# Antibody Fv variants against Burkholderia FliT

The target was the flagellar protein FliT from Burkholderia.

Target sequence: MHDGEQINHKREAIDRVWNLTKAIKAAGANRDWPEAARLVAERSPLLLAISAPQSAPEWDILRAIYDADQSIMRDAQAAQSELRQTYHGAINAVRNTEQYQRIAQS

Starting Fv, with heavy (HC) and light (LC) chains each numbered sequentially: VH: EVQLVESGAEVKKPGSSVKVSCKASGYTFSFDAIHWVRQAPGQGLEWMGGIVPDLDSKYYAQKFQGRVTITADESTSTAYMELSSLRSEDTAVYYCARNNLRESNAMDVWGQGTTVTVSS VL: QSALTQPASVSGSLGQSVTISCTGTSSDVVKNFEVSWYQQHPGKAPNLMIYETTRASGVSNRFSGSKSGNTASLTISGLQAEDEADYYCSSFASNPRYVFGGGTKLTVL

Co-folded model of the target and the binder:
């Protein structure tokens, strides 16, 4: 009874984690990073449930998810880097203007 | 019947490329990893790499990194392996094999094998 | 060199039992990961026999798998002529991700 209930919860968690991982990939492909982050937060407790060290068969699933997450992470980092470079450019322009005004007034 | 059906035998010249297909028959890809394993004449089994089509997650044995490309078309349940810069030692039978990730890490369904002969 | 070591050959008489070993050589590949066993007859694709201690569908109960430390074992009892084949173990390895043992030729005397 307890074993059957535990197997059902783990099976349900695996199915949900798999589908959420596909949804995270889709959100990243659409550059919807807020949605990707929301889905990661939803997946996190379920992923912990299946990543508990229980058996050897679960390692292949975990490695597949890990590989997918690394690809998604690289895309997110590239997008964030582009945004950061734009932000740094704008900040430097503002700093130069403010420094110029201080020098001109002094 | 659940099967993996591979494309036909190929004869290739050194320096060329070969692309082998592996189509699921009797089922569609779901929670699958598709592996590629080759066997040179009189030799053992050698794992080349694999793909998880649902996640487009790919992994390659270090020996083949840079020469092998593994892809999948989830809509047709077909996986592909392309090996470039062929040499005579690439003469082998190339198998695809399914791993049902919900069950185990084992390769429970094998294609019939594709013979690739590389000769000058 | 393979991360999994198998004997090159084993032999046994009809009706006897044989055991084929598979030992991790350089990392903890067998101990913490699923080990699978495949049978291959000449000219045929490999066929899954055992994963960990579970028999694949349709596999005779004469085949059993076990694991102790960094060594996995395939035991075939009541040897029959059709058991004569090559046998491979497989496991995860950190690099490459999967590895096969070198194979064991079983001869039935």
């Amino acid at each position: 009874m307890h074993d059957g209930e535990q197997i059902n919860h783990k099976r349900e968690a695996i199915d949900r984690v798999w589908n959420l991982t596909k949804a995270i990939k889709a959100a990243g492909a659409n550059r919807d990073w807020p949605e990707a982050a929301r889905l990661v937060a939803e997946r996190s407790p379920l992923l912990l449930a299946i990543s508990a060290p229980q058996s050897a068969p679960e390692w292949d699933i975990l490695r597949a998810i890990y590989d997918a997450d690394q690809s998604i992470m690289r895309d997110a980092q590239a997008a964030q880097s582009e945004l950061r470079q734009t932000y740094h450019g704008a900040i430097n322009a503002v700093r130069n203007t403010e420094q110029y005004q201080r020098i001109a007034q002094s | 019947e659940v099967q993996l059906v591979e494309s036909g035998a190929e004869v290739k010249k050194p320096g060329s490329s070969v692309k082998v297909s592996c189509k699921a028959s009797g089922y569609t890809f779901s929670f699958d990893a598709i592996h590629w394993v080759r066997q040179a004449p009189g030799q053992g089994l050698e794992w080349m790499g694999g793909i998880v089509p649902d996640l487009d997650s790919k992994y390659y044995a270090q020996k083949f990194q840079g020469r092998v490309t593994i892809t999948a078309d989830e809509s047709t349940s077909t996986a592909y392996m392309e090996l470039s810069s062929l040499r005579s030692e690439d003469t082998a039978v190339y198998y695809c094999a399914r791993n049902n990730l919900r069950e185990s890490n084992a390769m429970d369904v094998w294609g019939q094998g594709t013979t690739v002969t590389v000769s000058s | 060199q393979s991360a999994l070591t198998q004997p090159a050959s084993v032999s046994g008489s009809l009706g006897q039992s044989v055991t084929i070993s598979c030992t991790g050589t350089s990392s903890d590949v067998v101990k913490n990961f699923e080990v699978s066993w495949y049978q291959q007859h000449p000219g045929k694709a490999p066929n899954l026999m055992i994963y960990e201690t579970t028999r694949a569908s349709g596999v005779s109960n004469r085949f059993s798998g076990s694991k102790s430390g960094n060594t996995a074992s395939l035991t075939i009892s009541g040897l029959q002529a059709e058991d004569e084949a090559d046998y491979y173990c497989s496991s995860f390895a950190s690099n490459p991700r999967y590895v096969f043992g070198g194979g064991t030729k079983l001869t039935v005397l």

All structures and binding changes were computed rather than measured, and reflect how a structure prediction model rated each variant's interface.

## Round 1: HC Arg102 to Tyr

HC Arg102, in CDR-H3, formed a salt bridge with target Asp15 while lying near the like-charged Arg11. Swapping it for Tyr was predicted to weaken binding. The variant could not be placed reliably, but the attraction to Asp15, which a neutral ring gives up, probably outweighed any repulsion from Arg11.

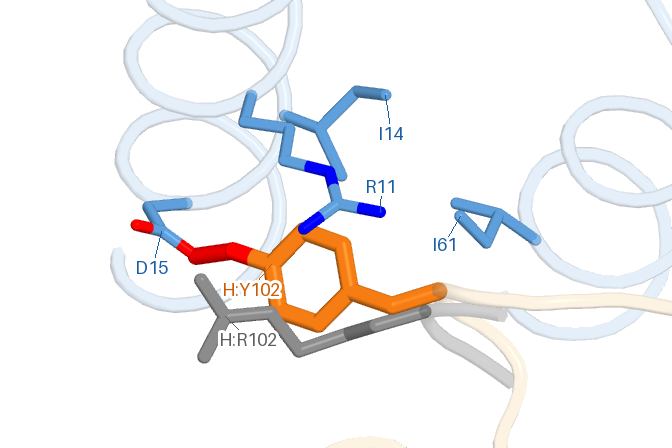
HC Arg102 (gray) to Tyr (orange), with target Arg11, Ile14, Asp15 and Ile61 in blue. These views use one predicted model apiece and draw its polar contacts as dashes; a bond that most other predictions lack is treated as absent in the text.

## Round 2: HC Leu55 to Ile and HC Ser57 to Asp

In CDR-H2, HC Leu55 nestled among target Trp18, Thr21, Ala64, Ile65 and Ala68, while HC Ser57 grazed Ala64, Asp67 and Ala68. The double swap was a far poorer predicted binder, with no dependable pose. Ile branches closer to the backbone and may have fitted badly, or the new Asp may have repelled target Asp67.

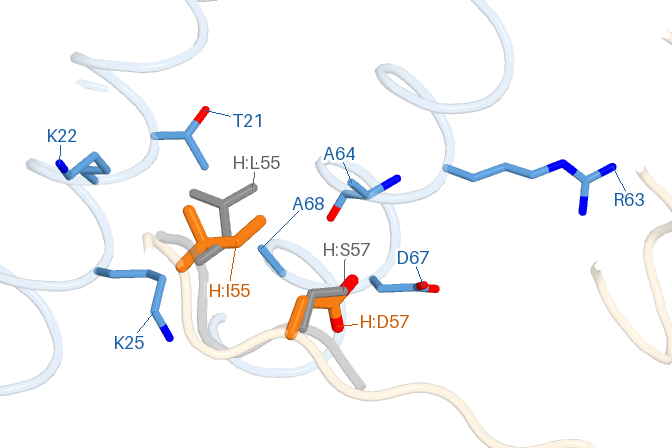
HC Leu55 to Ile and Ser57 to Asp, overlaid on the baseline pose near target Thr21, Ala64, Asp67 and Ala68.

## Round 3: HC Phe31 to Trp and HC Glu103 to Trp

HC Phe31, in CDR-H1, lay against target Asp15 and Trp18, and HC Glu103, in CDR-H3, just reached target Pro57. Together the swaps were expected to reduce affinity. The modelled complex was uncertain, so crowding by either large indole ring is only a possible explanation.

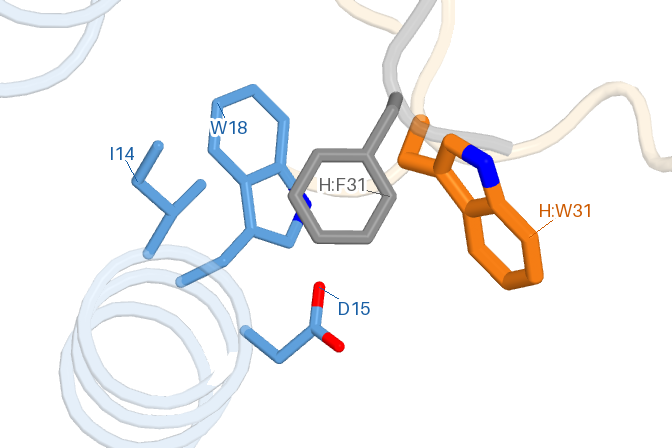
HC Phe31 to Trp, overlaid on the baseline pose beside target Ile14, Asp15 and Trp18.

## Round 4: LC Arg97 to Tyr

LC Arg97, in CDR-L3, made a salt bridge to target Asp67 but also leaned against the positive Arg63. Tyr was predicted to be tolerated without gain, and the baseline stayed as it was. The new ring only brushed target Arg63. Losing an attraction and a repulsion together may have roughly cancelled out.

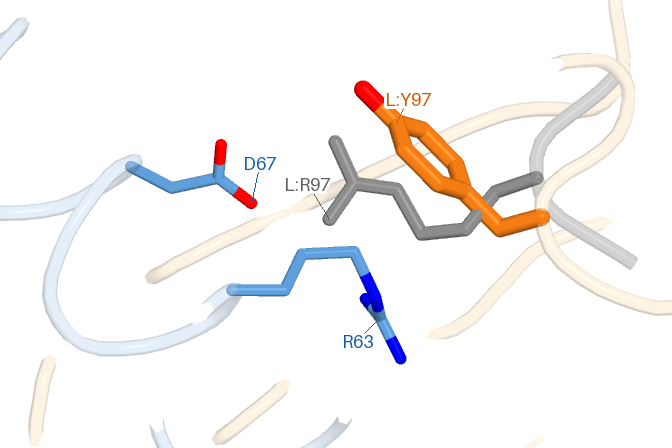
LC Arg97 to Tyr, with target Arg63 and Asp67.

## Round 5: HC Leu55 to Ser and LC Glu34 to Phe

HC Leu55 occupied the largely nonpolar patch around target Trp18 and Ile65, whereas LC Glu34, in CDR-L1, skimmed target Ala56 and Pro57. This variant was predicted to bind worse and had no trustworthy placement. A small polar Ser would cover that patch poorly, although the LC swap may also have contributed.

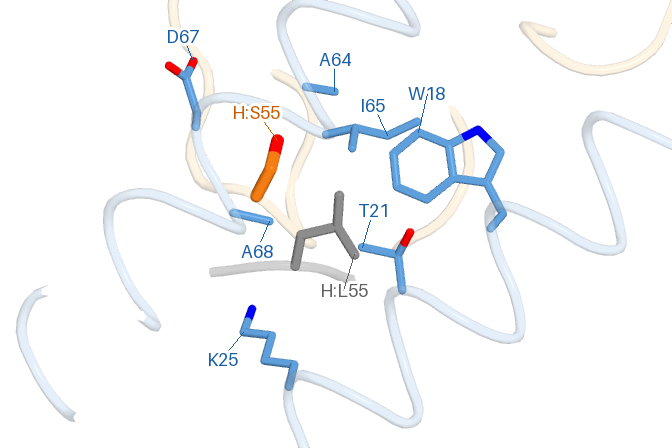
HC Leu55 to Ser, with target Trp18, Thr21, Ala64, Ile65 and Ala68.

## Round 6: HC Leu55 to Gly

HC Leu55 spanned two target helices, one carrying Trp18 and Thr21 and the other Ala64, Ile65 and Ala68. Removing its side chain was predicted to be severely damaging, and no convincing pose emerged. The likely cost was lost hydrophobic packing, perhaps compounded by a more flexible loop.

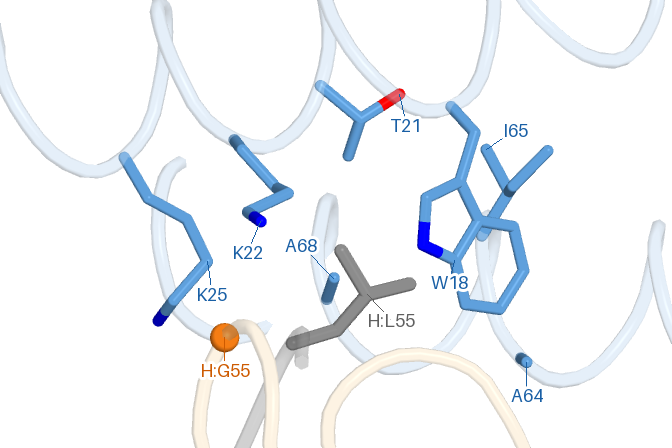
HC Leu55 to Gly, overlaid on the baseline pose among target Trp18, Thr21, Ala64, Ile65 and Ala68.

## Round 7: LC Val30 to Arg and LC Pro96 to Ser

Neither LC Val30, in CDR-L1, nor LC Pro96, in CDR-L3, touched the target consistently. The pair was predicted to strengthen binding, and both swaps entered the baseline.

LC Arg30 still had no regular partner, while LC Ser96 lightly met target Trp59, Asp60 and Arg63. Elsewhere, HC Ser57 settled against target Ala64, and HC Asn105 and LC Phe92 against Ala56. LC Arg97 was no longer close to the like charge of target Arg63, but HC Leu55 lost Ala68 and HC Asn99 lost its hydrogen bond to Asp60. Releasing the proline may have let CDR-L3 adjust, though neither swap was tested alone.

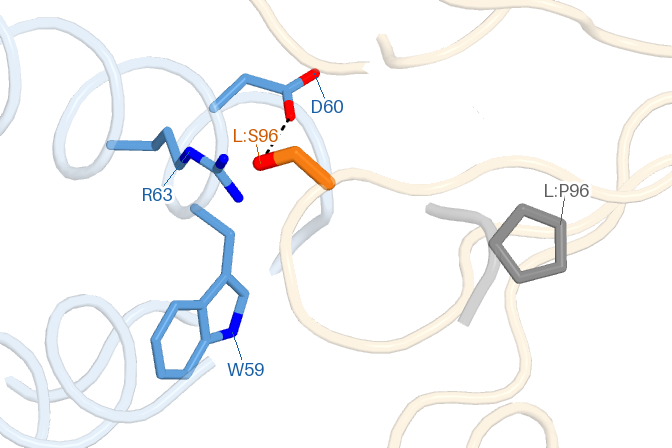
LC Pro96 to Ser near target Trp59, Asp60 and Arg63, with the previous binder overlaid on the new pose.

## Round 8: LC Asn95 to Gln

LC Asn95, in CDR-L3, rested against Ser106 at the target's C-terminus. Predicted binding was essentially unchanged with Gln, and the swap was not kept. Gln found no lasting contact, and HC Arg102 came close to target Arg11. The contact with the chain end probably mattered little.

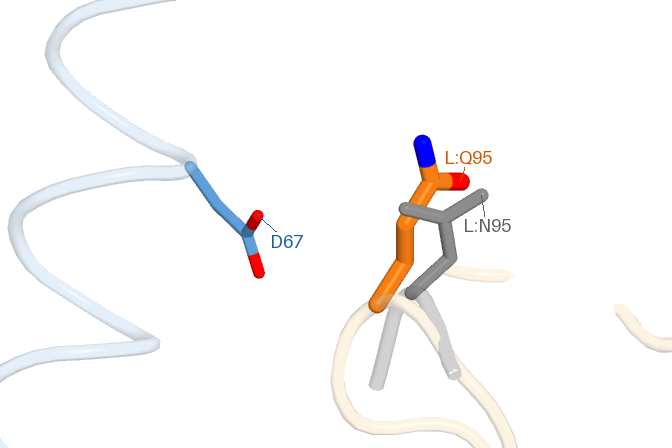
LC Asn95 to Gln and target Asp67, with the baseline binder overlaid on the new pose.

## Round 9: HC Phe31 to Leu and HC Leu55 to Tyr

Both old residues touched target Trp18, with HC Phe31 also meeting Asp15 and HC Leu55 meeting Thr21, Lys22, Ala64 and Ile65. The combination was expected to reduce affinity sharply. Without a credible pose the cause stayed open: Tyr may have been too bulky between the helices, or Leu a poor substitute for a flat ring.

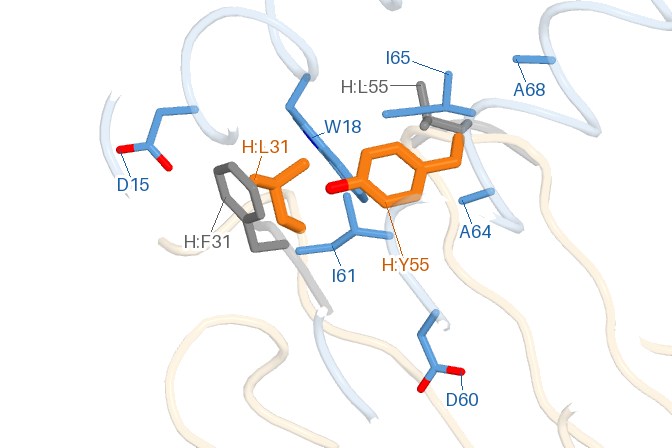
HC Phe31 to Leu and Leu55 to Tyr, overlaid on the baseline pose near target Asp15, Trp18, Ala64 and Ile65.

## Round 10: HC Leu55 to Trp

This swap enlarged only HC Leu55, which sat among target Trp18, Thr21, Lys22, Ala64 and Ile65. The result was a much poorer predicted binder whose position was unresolved. Since Gly had also fared badly, the site appeared to need a hydrophobic side chain of moderate size.

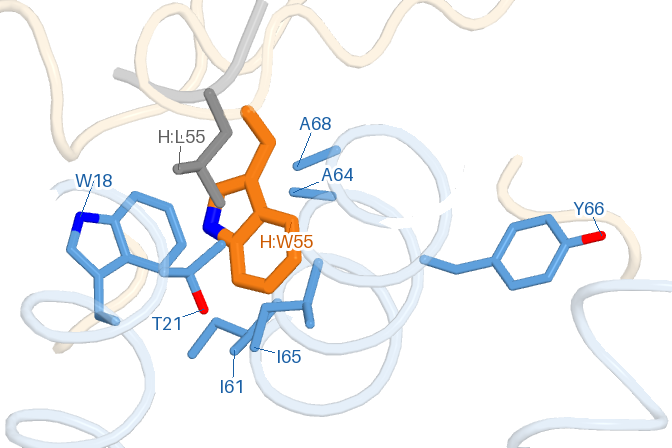
HC Leu55 to Trp, overlaid on the baseline pose among target Trp18, Thr21, Ala64 and Ile65.

## Round 11: HC Val52 to Asn and HC Ser57 to Lys

In CDR-H2, HC Val52 contacted target Trp18 and Ala64, while HC Ser57 lay against Ala64 and hydrogen-bonded to Asp67. These swaps were predicted to weaken binding greatly and gave no reliable complex. Burying a polar amide beside Trp18 could have been costly, and the long Lys may have lacked room despite the nearby acid.

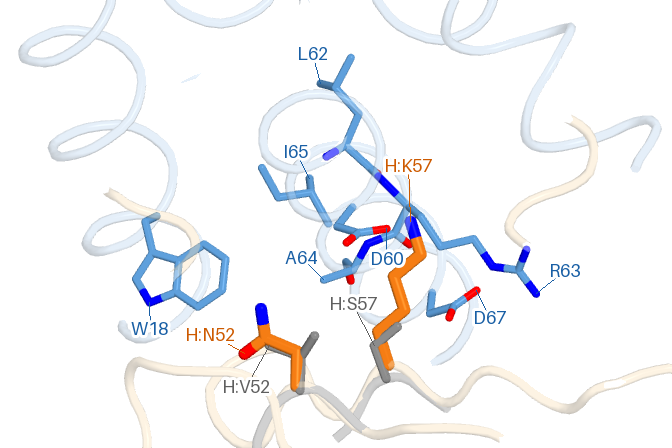
HC Val52 to Asn and Ser57 to Lys, overlaid on the baseline pose near target Trp18, Arg63, Ala64 and Asp67.

## Round 12: HC Ser57 to Val

HC Ser57 touched target Ala64 and Asp67, with a hydrogen bond to the latter. Val was expected to enhance affinity substantially and was carried into the baseline.

The pose shifted, and Val sat against target Asp67 and Ala68. HC Leu55 regained Ala68, and HC Tyr59 now leaned on and hydrogen-bonded to Asp67. In exchange, HC Val52 left target Ala64, and HC Asn105 and LC Phe92 left Ala56. A compact nonpolar side chain probably suited this alanine-bearing helix face, with HC Tyr59 taking over the polar role of Ser.

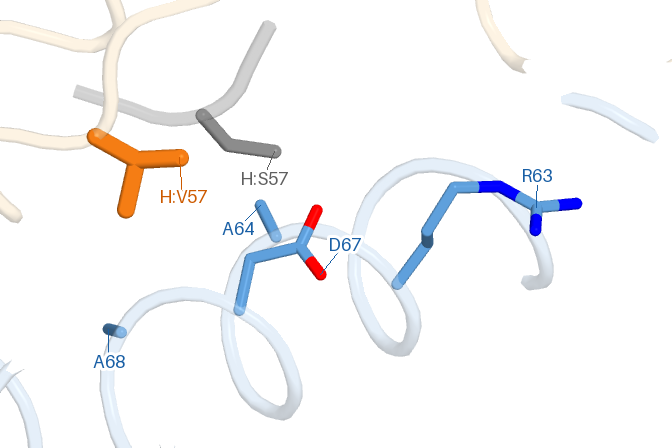
HC Ser57 to Val, with target Arg63, Ala64, Asp67 and Ala68.

## Round 13: HC Val57 to Tyr and HC Leu101 to Val

HC Val57 met target Asp67 and Ala68, and HC Leu101, in CDR-H3, met Trp18. With both changed, the Fv was predicted to bind far worse, and its placement was doubtful. Tyr may have crowded the helix, or the shorter Val may have fallen short of Trp18.

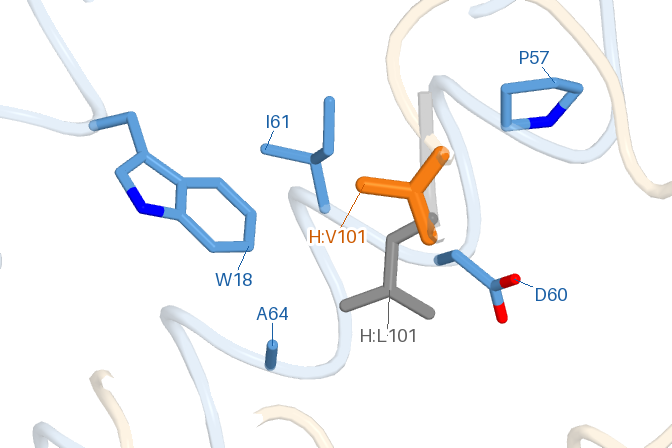
HC Leu101 to Val, with target Trp18, Asp60 and Ile61.

## Round 14: HC Asn105 to Pro

HC Asn105, in CDR-H3, had only a glancing contact with target Asp60. Pro was predicted to be advantageous and joined the baseline. It made only faint contact with target Ala56 and Asp60, which did not explain the gain. Its constrained backbone may have steadied the loop.

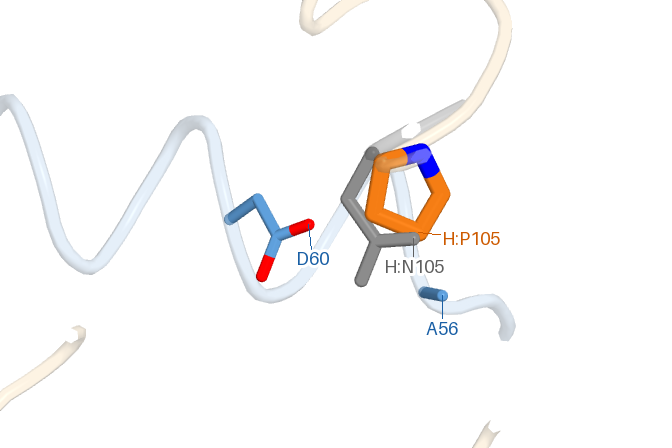
HC Asn105 to Pro, with target Ala56 and Asp60.

## Round 15: HC Phe31 to Val and LC Ser96 to Glu

HC Phe31 now covered target Asp15, Trp18 and Ile61, while LC Ser96 brushed Arg63 and Asp67. The pair was predicted to weaken binding markedly.

Val kept Trp18 and Ile61 but lost Asp15, and Glu had no stable contact. A new salt bridge from HC Asp54 to target Lys22 and contact between LC Glu34 and target Ala56 did not compensate. Losing the broad ring is a plausible cause, but its effect could not be separated from that of the added charge.

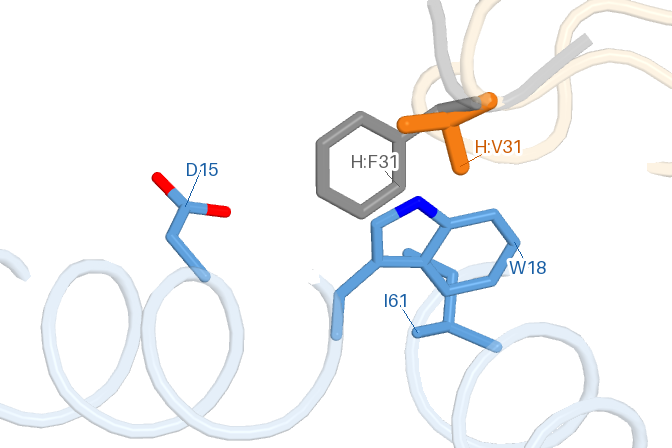
HC Phe31 to Val, with target Asp15, Trp18 and Ile61.

## Round 16: HC Leu55 to Tyr and LC Phe92 to Tyr

HC Leu55 filled its site between target Trp18 and Ala68, and LC Phe92, in CDR-L3, rested on target Asp60. Tyr at both positions was predicted to be highly damaging, leaving no well-defined pose. Excess bulk at HC position 55 would fit rounds 9 and 10, though the added LC hydroxyl was not tested separately.

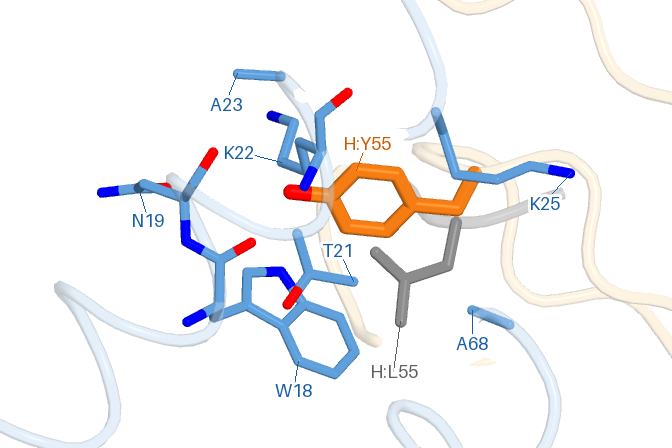
HC Leu55 to Tyr, overlaid on the baseline pose near target Trp18, Thr21, Lys22 and Ala68.

## Round 17: LC Phe92 to Arg

The ring of LC Phe92 lay against target Asp60. The Arg variant was predicted to bind about equally well and was not adopted. Arg formed a salt bridge with Asp60, whose benefit may have been offset by lost ring packing and the cost of stripping water from the charges.

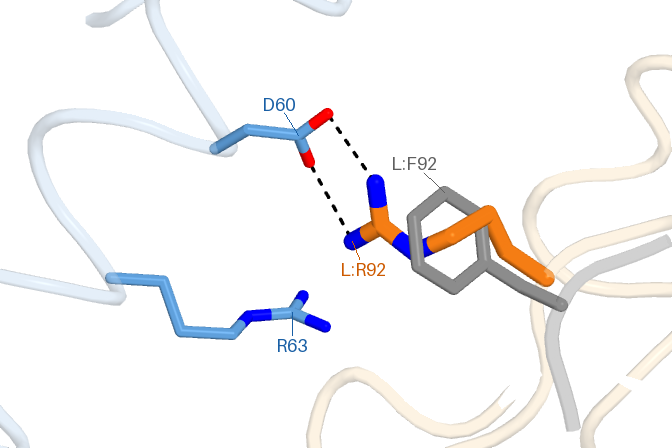
LC Phe92 to Arg, with target Asp60 and Arg63.

## Round 18: HC Leu101 to His

HC Leu101 touched target Trp18 and Asp60. His was expected to reduce affinity greatly, and the variant could not be positioned with confidence. A rigid, polar ring probably could not reproduce the hydrophobic fit of Leu beside Trp18.

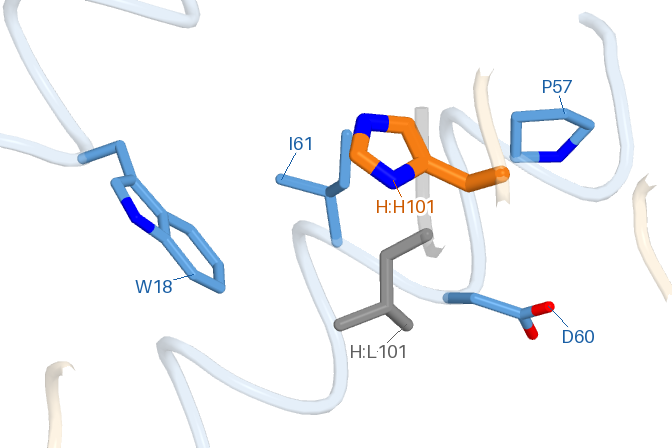
HC Leu101 to His, overlaid on the baseline pose near target Trp18, Pro57, Asp60 and Ile61.

## Final design and what the predictions favor

The best design was the baseline from round 14, a far better predicted binder than the start. It carried LC Val30 to Arg, LC Pro96 to Ser, HC Ser57 to Val and HC Asn105 to Pro.

Final Fv: VH: EVQLVESGAEVKKPGSSVKVSCKASGYTFSFDAIHWVRQAPGQGLEWMGGIVPDLDVKYYAQKFQGRVTITADESTSTAYMELSSLRSEDTAVYYCARNNLRESPAMDVWGQGTTVTVSS VL: QSALTQPASVSGSLGQSVTISCTGTSSDVRKNFEVSWYQQHPGKAPNLMIYETTRASGVSNRFSGSKSGNTASLTISGLQAEDEADYYCSSFASNSRYVFGGGTKLTVL

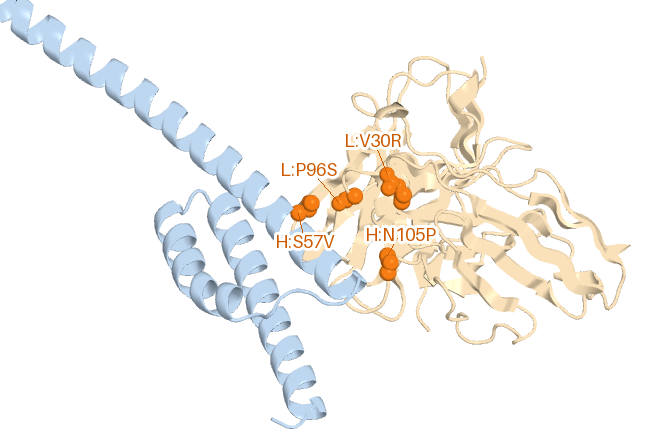
The final complex, with the target in pale blue, the binder in pale orange and side chains that differ from the start as orange spheres.

The predictions favored a close hydrophobic fit around target Trp18 and the neighboring helix, supplied by HC Phe31, Val52, Leu55 and Leu101. Single swaps supported Leu at HC positions 55 and 101 and a compact, nonpolar Val at 57. The evidence for HC Phe31 and Val52 came only from paired swaps.

Polar contacts bordered this core in the final model. HC Arg102 paired with target Asp15, and its positive charge appeared worth keeping. HC Asp54 and Tyr59 hydrogen-bonded to target Trp18 and Asp67, respectively, and framework HC Glu74 paired with target Lys22, although these HC residues were never varied. HC Pro105 and the combination of LC Arg30 and Ser96 were favored despite little direct contact, while LC positions 92, 95 and 97 each tolerated a single swap without gain.

The predictions argued against removing or greatly enlarging the side chain at HC 55, placing a polar ring at HC 101, or exchanging the charge at HC 102 for Tyr. Less directly, they disfavored resizing HC Phe31, making HC 52 polar, and putting a charged or bulky residue at HC 57.